The starting design was a nanobody that sat against a largely helical patch of bacterial thymidylate synthase, with its CDR2 loop supplying most of the contact.

Target sequence: MQITHLLEYTSRTQLRQWLAENHQTAKECWVTVNRSKQPRTDCIPYVEAVEEALCFGWIDSTVKRLPDGRCAQRLSPRRKSSHWTDLNLQRCRSLAERGLMTEAGWQAMPE

Starting nanobody: EVQLQASGGGLVQAGGSLRLSCAASGSFSYIYAMAWYRQSPGKERELVAKSYRRFTDLADSVKGRFTISNDAAKNTVDLQMNSLKPEDTAVYYCNAQDSTFTPDTPETYEVWGQGTQVTVSS

Folding the sequences together gives this model.
């Protein structure tokens, strides 16, 4: 799978803006993330990228390591039949409590 | 500006039931949470039940006795209170949290309704 249109963001707010504008029309995005425990300022913490995806009914999938040690995380719309983990359900609850969930995120959640 | 209208309070015997209802009206962006708080004289206001669309929280003291339900399309929240005890006596306040869904920085603010008295007699 080729990385196309890599989003080199440093904050979750930038990713949220992209998803707000593109979540209905785009088939995917790749975003630079930090998947390690060591803090980085040149990319988004992985969990924050997953949280923003969930807010818009998207999900993380394939990941690729970049030559500079960051990761490129693929995000795409959830399929209706996709499996929901307990962790992602807990994340959605936290996002709801923080007022971050959008209508698209609610529509993607199981009944 | 958001307005909250609460109803359903009153006097009831211990063991009885009441249903409180609250509706939001006016100018709001997106009400993402509605809740019931209560306050007894001389005590701090405490959360009784809160609803975030499909998720709910209940205070430990009311679990198994109270149920919160909402209708997001109408921006209403109801509190069904069963097996009432004298210690449930309080003024009950409806609360709503409104969120602006701006792509850059969502801002939230909360609104309080007028209280409604619930009195549970021995």
């Amino acid at each position: 799978m080729q990385i196309t249109h890599l989003l080199e963001y440093t904050s979750r707010t930038q990713l949220r803006q992209w998803l707000a504008e593109n979540h209905q029309t785009a088939k995917e995005c790749w975003v630079t993330v930090n998947r390690s425990k060591q803090p980085r300022t040149d990319c988004i913490p992985y969990v924050e990228a997953v949280e923003e995806a969930l807010c818009f009914g998207w999900i993380d999938s394939t990941v690729k390591r970049l030559p500079d040690g960051r990761c490129a995380q693929r995000l795409s719309p959830r399929r209706k039949s996709s499996h929901w983990t307990d962790l992602n359900l807990q994340r959605c609850r936290s996002l709801a409590e923080r007022g971050l969930m959008t209508e698209a995120g609610w529509q993607a959640m199981p009944e | 500006e958001v307005q909250l209208q609460a109803s359903g309070g009153g006097l009831v015997q211990a063991g009885g039931s009441l249903r409180l209802s609250c509706a939001a009206s006016g100018s709001f962006s997106y009400i993402y949470a509605m809740a019931w708080y209560r306050q007894s004289p001389g005590k701090e206001r405490e959360l009784v039940a809160k609803s975030y669309r499909r998720f709910t929280d209940l205070a430990d003291s009311v679990k198994g006795r109270f149920t919160i339900s909402n209708d997001a399309a109408k921006n209403t929240v109801d509190l069904q209170m069963n097996s009432l005890k004298p210690e449930d006596t309080a003024v009950y306040y409806c609360n709503a949290q409104d969120s602006t869904f701006t792509p850059d920085t969502p801002e939230t603010y909360e609104v309080w309704g007028q209280g409604t008295q619930v009195t549970v007699s021995s």

Residues are numbered sequentially along each chain, not by an antibody scheme, and belong to the binder unless labelled as the target's. In CDR2, Y52 rested on target A96 and E97, while F55 lay among target C92, R93, A96, W106 and M109. R53 and R54 both leaned on target W106, and R54 also hydrogen-bonded to the backbone of target W106, M109 and P110. Salt bridges joined R53 to target E103 and D57 to target R93, although D57 also sat near the like charge of target E97.

In CDR1, Y30 hydrogen-bonded to target W106 and Y32 covered target G99. In CDR3, S99 bonded to the backbone of target G99, and P106 met target L100. All structures and binding effects described here came from computation rather than experiment.

## Variant 1

When Y52R+R54L+S99G+D104E was applied, predicted binding weakened sharply. No reliable pose emerged. The mutations removed the ring lying on target A96 and E97, along with the R54 and S99 side chains that bonded to the target backbone. Any of these losses could have mattered, and the starting design remained the parent sequence.

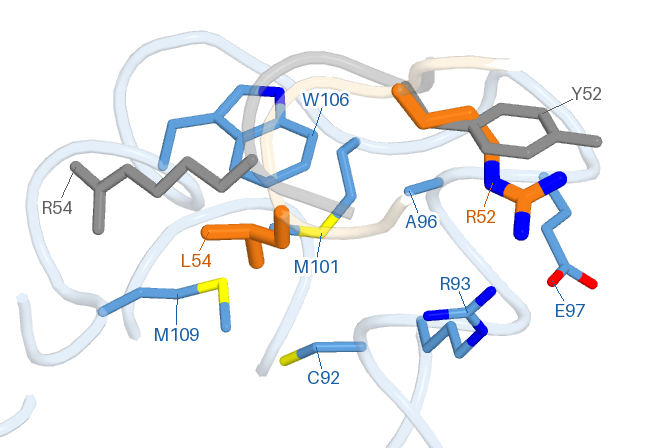
R54L and Y52R laid onto the earlier pose near target A96, E97 and W106, with old side chains gray, new ones orange and target residues blue. Dashes in these pictures mark polar contacts in a single prediction; the text counts only contacts that most of the models share.

## Variant 2

The prediction for Y52F+T56L was that binding went down. Phenylalanine kept the packing on target A96 and E97 and reached target R93, while L56 lost threonine's faint touch on that arginine. These contacts did not explain the decline, and the pair was dropped.

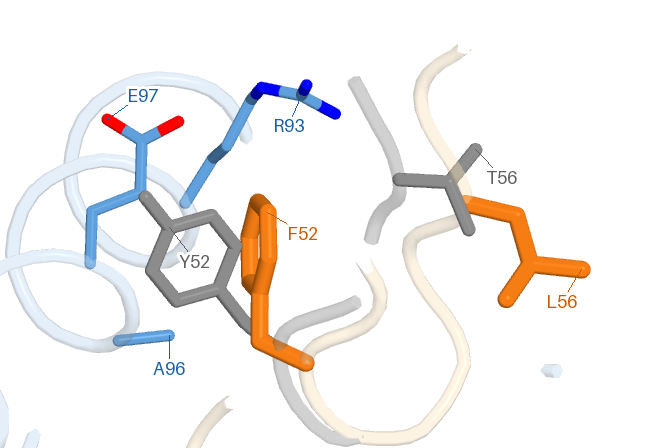
Y52F and T56L beside target R93, A96 and E97.

## Variant 3

What Y30N did to predicted binding was strengthen it. The smaller asparagine gave up the hydrogen bond to target W106 and only grazed target G99 and M101. Elsewhere, F101 gained packing on target L100 and D104 a hydrogen bond to target S11, while the bonds from R54 to target M109 and from S99 to target G99 disappeared. The benefit may therefore have come from a resettling of the loops. Y30N entered the parent sequence.

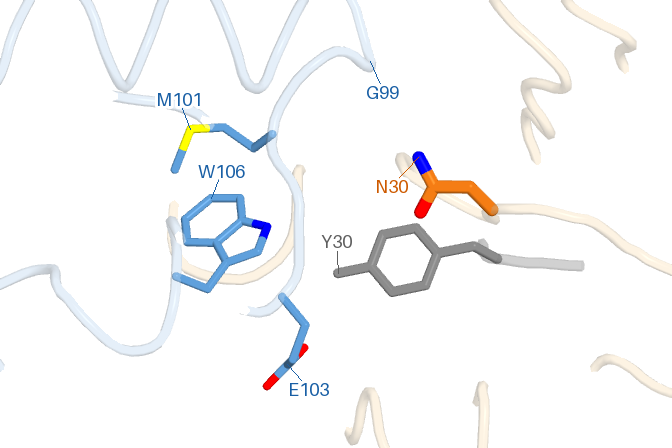
Y30N among target G99, M101, E103 and W106.

## Variant 4

With P106L+T108Q applied, binding was expected to persist about unchanged. Neither position had steady contact in the parent sequence. L106 now brushed target R98 and L100, Q108 bonded to the backbone of target R98, and S99 regained its bond. However, F55 left target M109 and P103 left target R12 and R16, plausibly cancelling the gains. Neither mutation was kept.

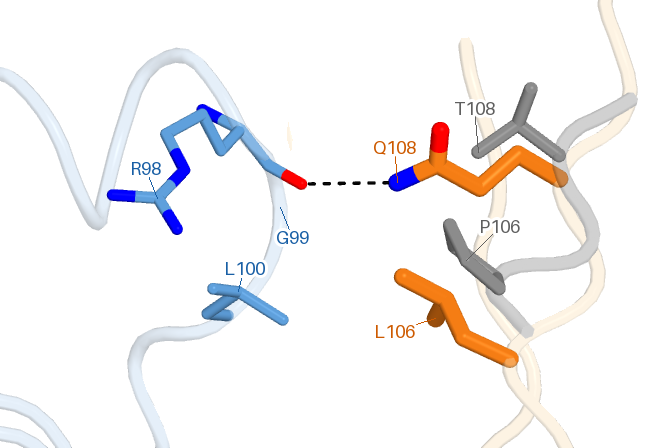
T108Q and P106L near target R98, G99 and L100.

## Variant 5

For N30S+Y32R+R54N+S99G, the computed call was a steep fall in binding. The variant could not be placed with confidence and was discarded. Likely causes were the loss of the Y32 ring over target G99 and of the long R54 side chain reaching target W106 and P110, though neither was isolated.

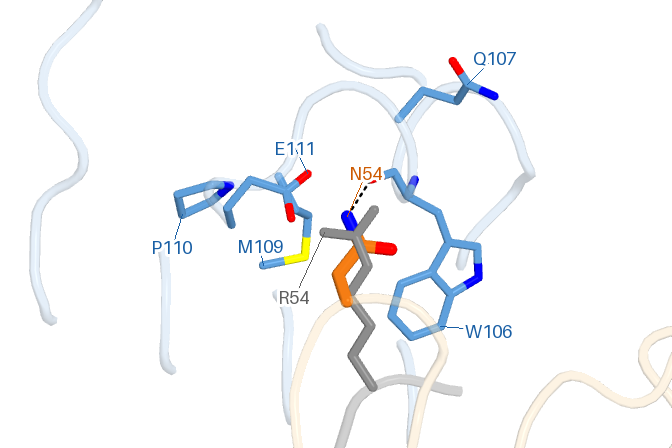
R54N near target W106, M109 and P110.

## Variant 6

What P106L alone did to modelled binding was leave it much as it was. Leucine settled on target L100, S99 recovered its bond to target G99, and the P103 backbone bonded to target T13. In exchange, P103 lost its packing on target R12 and R16, and D104 its bond to target S11. CDR3 apparently traded one foothold for another, and the parent sequence stood.

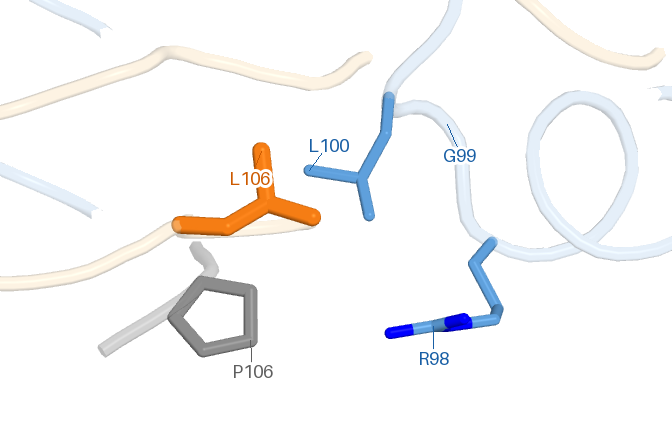
P106L beside target R98, G99 and L100.

## Variant 7

When Y52N was applied, predicted binding weakened greatly, and no dependable pose remained. As a single mutation, it showed how much rested on this position. A short, polar amide probably could not replace the broad ring lying against target A96 and E97. Tyrosine stayed.

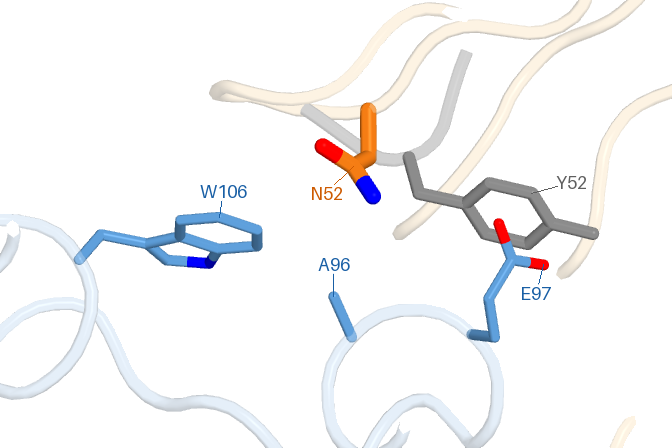
Y52N near target A96, E97 and W106.

## Variant 8

The prediction for Y32W+Y52K+R53E+R54T put binding far down, with no settled pose. Besides removing the ring at position 52 and the backbone bonds of R54, the set placed an acid where R53 had paired with target E103, presumably turning attraction into repulsion. It was rejected.

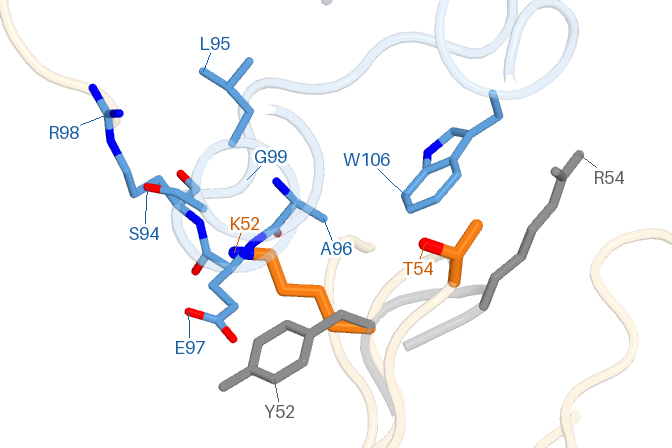
R54T and Y52K laid onto the earlier pose near target A96, E97 and W106.

## Variant 9

The effect of Y52H+P106L+T108Q+Y109T was to strengthen predicted binding. Histidine, another flat ring, preserved the packing on target A96 and E97. L106 lay against target L100, and Q108 and S99 bonded to the backbone of target R98 and G99 respectively. Position 109 made no lasting contact before or after, while P103 and D104 lost their hold on target S11, R12 and R16.

Because P106L+T108Q had been neutral, the gain seemed to require Y52H, Y109T or both, although the contacts did not show why. All four mutations joined the parent sequence.

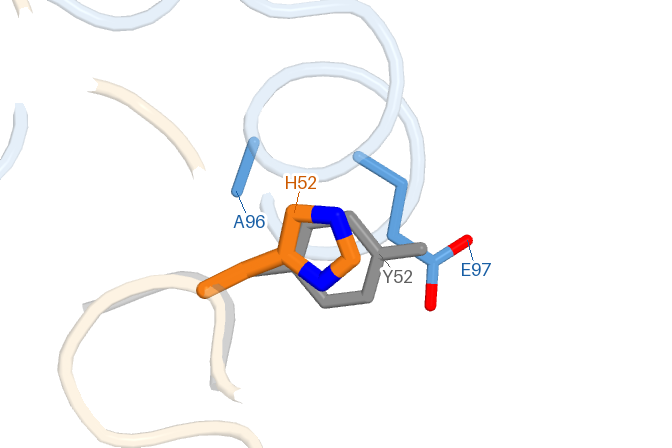
Y52H against target A96 and E97.

## Variant 10

Once Y32P+F101V was applied, binding was expected to weaken severely. No convincing pose was found, and the pair was set aside. Y32 had covered target G99, and F101 had rested on target T13 and R16. Both replacements offered less surface, and proline may also have distorted CDR1.

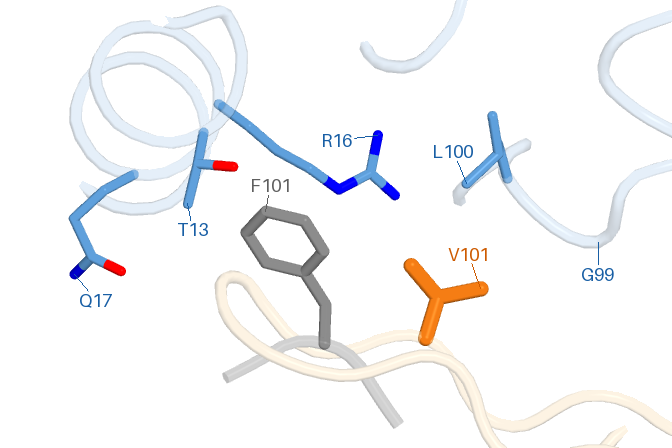
F101V near target T13, R16 and L100.

## Variant 11

For S29H+H52Y+D104G+L106F, predicted binding was essentially flat. Tyrosine occupied histidine's place on target A96 and E97, and phenylalanine took over from leucine on target L100. Position 29 still lacked steady contact, and position 104 still skimmed target T13. The similar contacts fitted the similar outcome, and the parent sequence was retained.

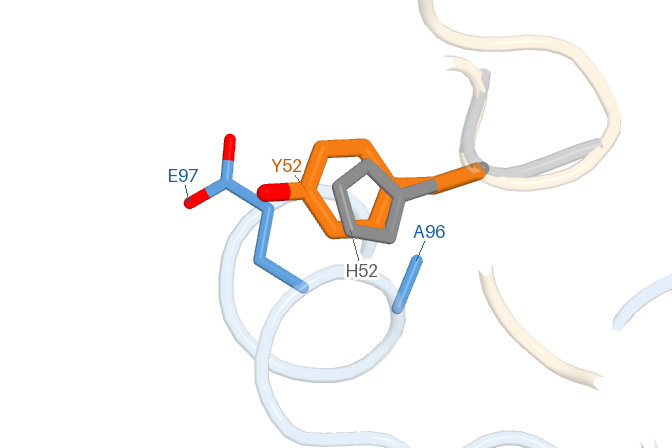
H52Y against target A96 and E97.

## Variant 12

What Y32L did to computed binding was weaken it drastically, leaving no trustworthy pose. Target G99 has no side chain, so it exposes backbone on which an aromatic ring can lie. Branched leucine probably fitted that surface poorly, suggesting that hydrophobicity alone was insufficient. Y32 was kept.

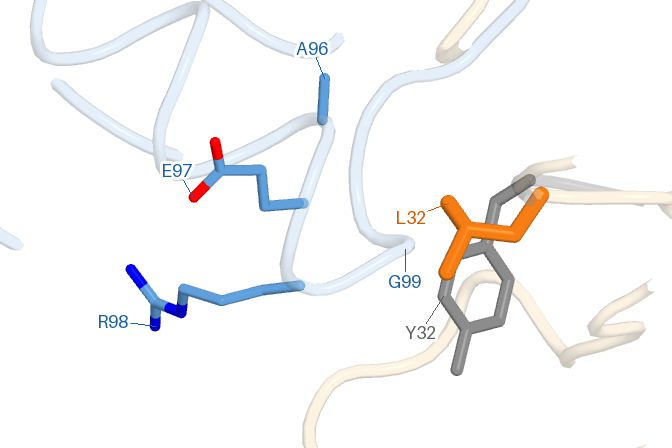
Y32L near target E97, R98 and G99.

## Variant 13

When D104G+L106I was applied, modelled binding strengthened. Isoleucine packed against target R16, whereas leucine had contacted target L100. G104 lightly touched target Q17 as well as target T13. Glycine's flexibility may have helped the loop seat the isoleucine, but the two contributions were not separated. Both passed into the parent sequence.

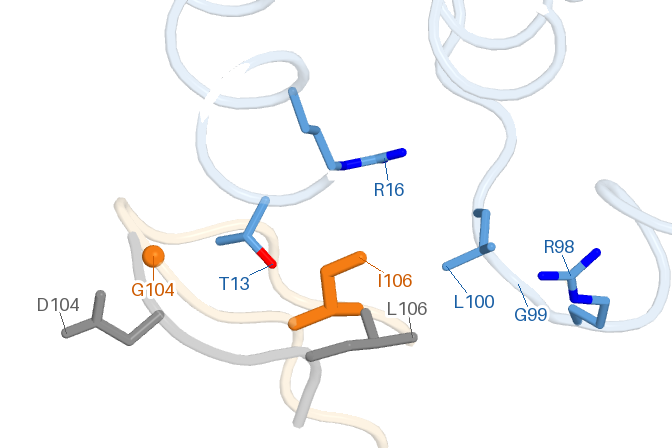
L106I and D104G near target T13, R16 and L100.

## Variant 14

The call for Y32T+F55M+D57Q+G104Q was a large predicted drop in binding. The variant had no reliable pose and was not kept. It lacked the Y32 ring on target R98 and G99, the F55 ring on target R93, A96 and W106, and the charge of D57, so no single cause could be assigned.

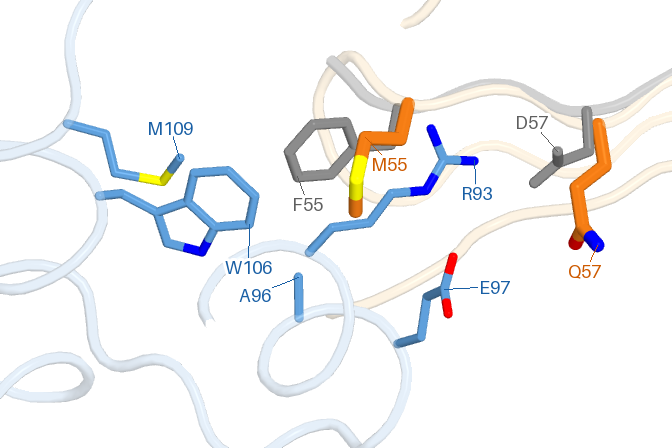
F55M and D57Q laid onto the earlier pose near target R93, A96 and W106.

## Variant 15

What P103G+I106L did was leave predicted binding about level. Position 103 lost only a marginal touch on target Q17. L106 returned from target R16 to target L100, while F101 left that leucine and gained target Q17. CDR3 seemed to have comparable ways of covering this patch, and the parent sequence stayed.

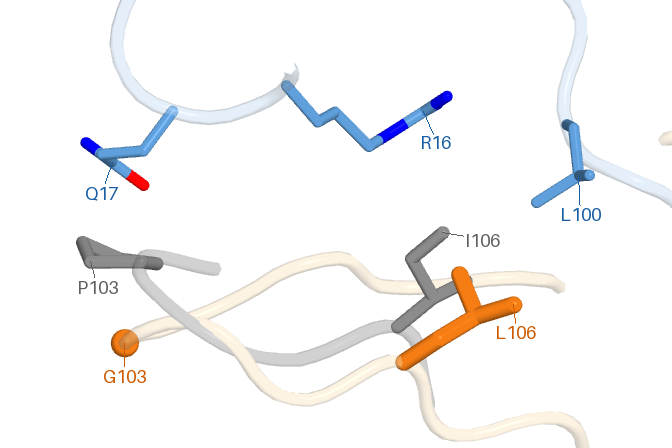
I106L and P103G near target R16, Q17 and L100.

## Variant 16

With R53N+R54Y+D57S+P103T applied, computed binding weakened greatly. A pose survived, with N53 and Y54 still against target W106 and Y54 also on target M109. Gone, however, were the salt bridges to target E103 and R93 and the bond to the backbone of target P110. Packing apparently could not compensate for these polar links, and the variant was discarded.

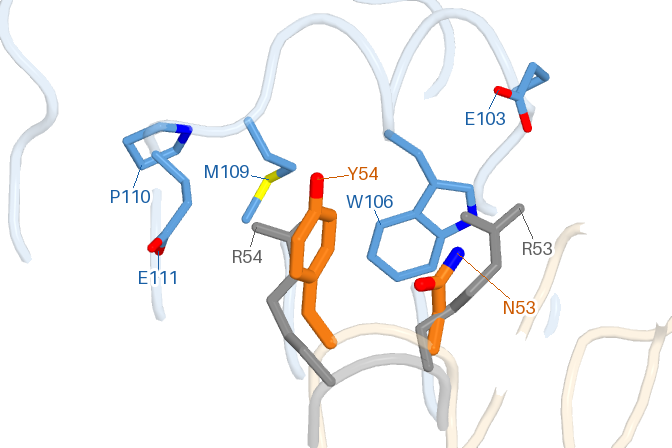
R54Y and R53N near target E103, W106, M109 and P110.

## Variant 17

For Y32G+F55E, binding was predicted to be far down, without a credible pose. Glycine removed the cover over target R98 and G99, while glutamate put a charge against the nonpolar surfaces of target A96 and W106, where shedding water would probably be costly. Neither was carried forward.

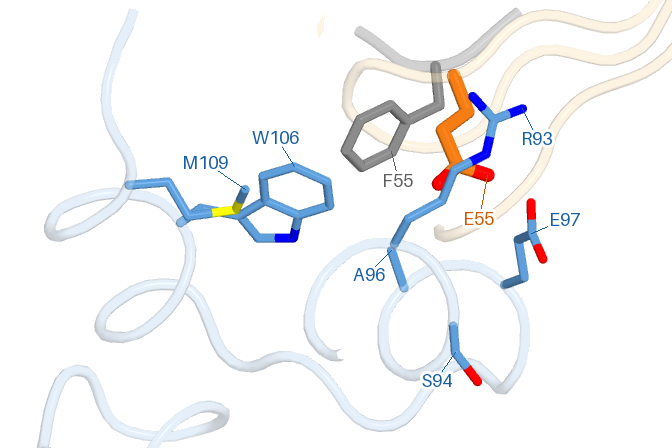
F55E laid onto the earlier pose near target R93, A96 and W106.

## Variant 18

What N30S+D57N+F101R+P103L did to expected binding was weaken it sharply. No firm pose was obtained, and the set was dropped. In the parent sequence, N30 now bonded to the backbone of target M101, D57 paired with target R93, and F101 lay on target R16 and L100. Disturbing these contacts, or placing an arginine beside target R16, could have caused the loss.

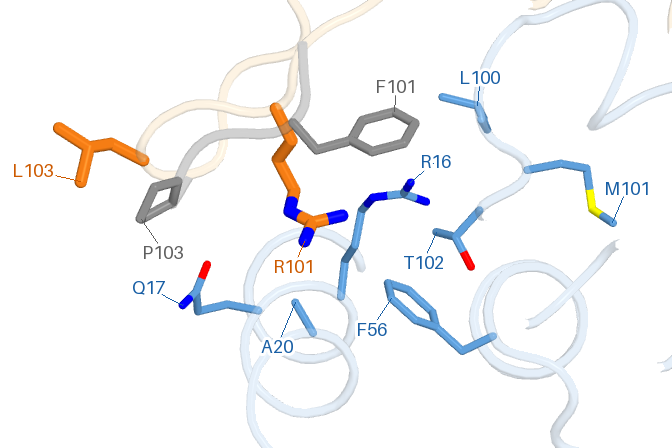
F101R and P103L laid onto the earlier pose near target R16, Q17 and L100.

## The resulting design

Variant 13 was the best overall, carrying Y30N+Y52H+D104G+P106I+T108Q+Y109T relative to the start. It was predicted to bind far better than the starting design, with a confidently modelled interface.

Final sequence: EVQLQASGGGLVQAGGSLRLSCAASGSFSNIYAMAWYRQSPGKERELVAKSHRRFTDLADSVKGRFTISNDAAKNTVDLQMNSLKPEDTAVYYCNAQDSTFTPGTIEQTEVWGQGTQVTVSS

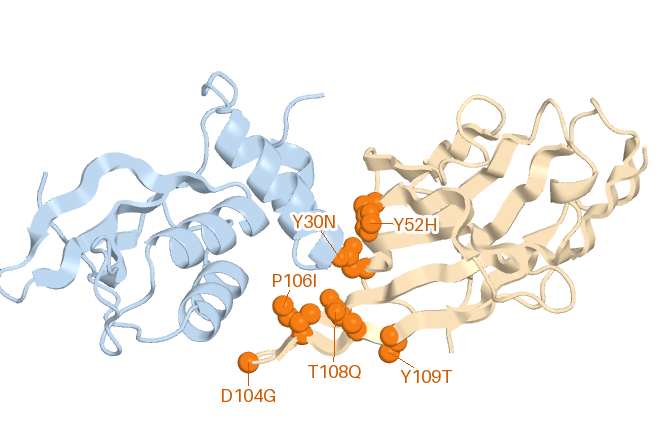
The final complex, with the target pale blue, the binder pale orange and side chains that differ from the start as orange spheres.

The predictions favored a binder that laid rings on this target: tyrosine at 32 over target R98 and G99, histidine or tyrosine at 52 on target A96 and E97, and phenylalanine at 55 between target R93, A96 and W106. Around them, they favored R53 and D57 for salt bridges to target E103 and R93, R54 for reaching target W106 and P110, and F101 on target R16 and L100. Single mutations supported the importance of positions 32 and 52, whereas the evidence for these other positions came from combinations.

At the edges, asparagine was preferred to tyrosine at 30. Position 106 accepted several hydrophobic side chains, and the best design paired isoleucine there with glycine at 104, while S99 and Q108 bonded to the target backbone. The changes to avoid, by these predictions, were replacing the rings with nonaromatic side chains and neutralizing or reversing the charges of CDR2.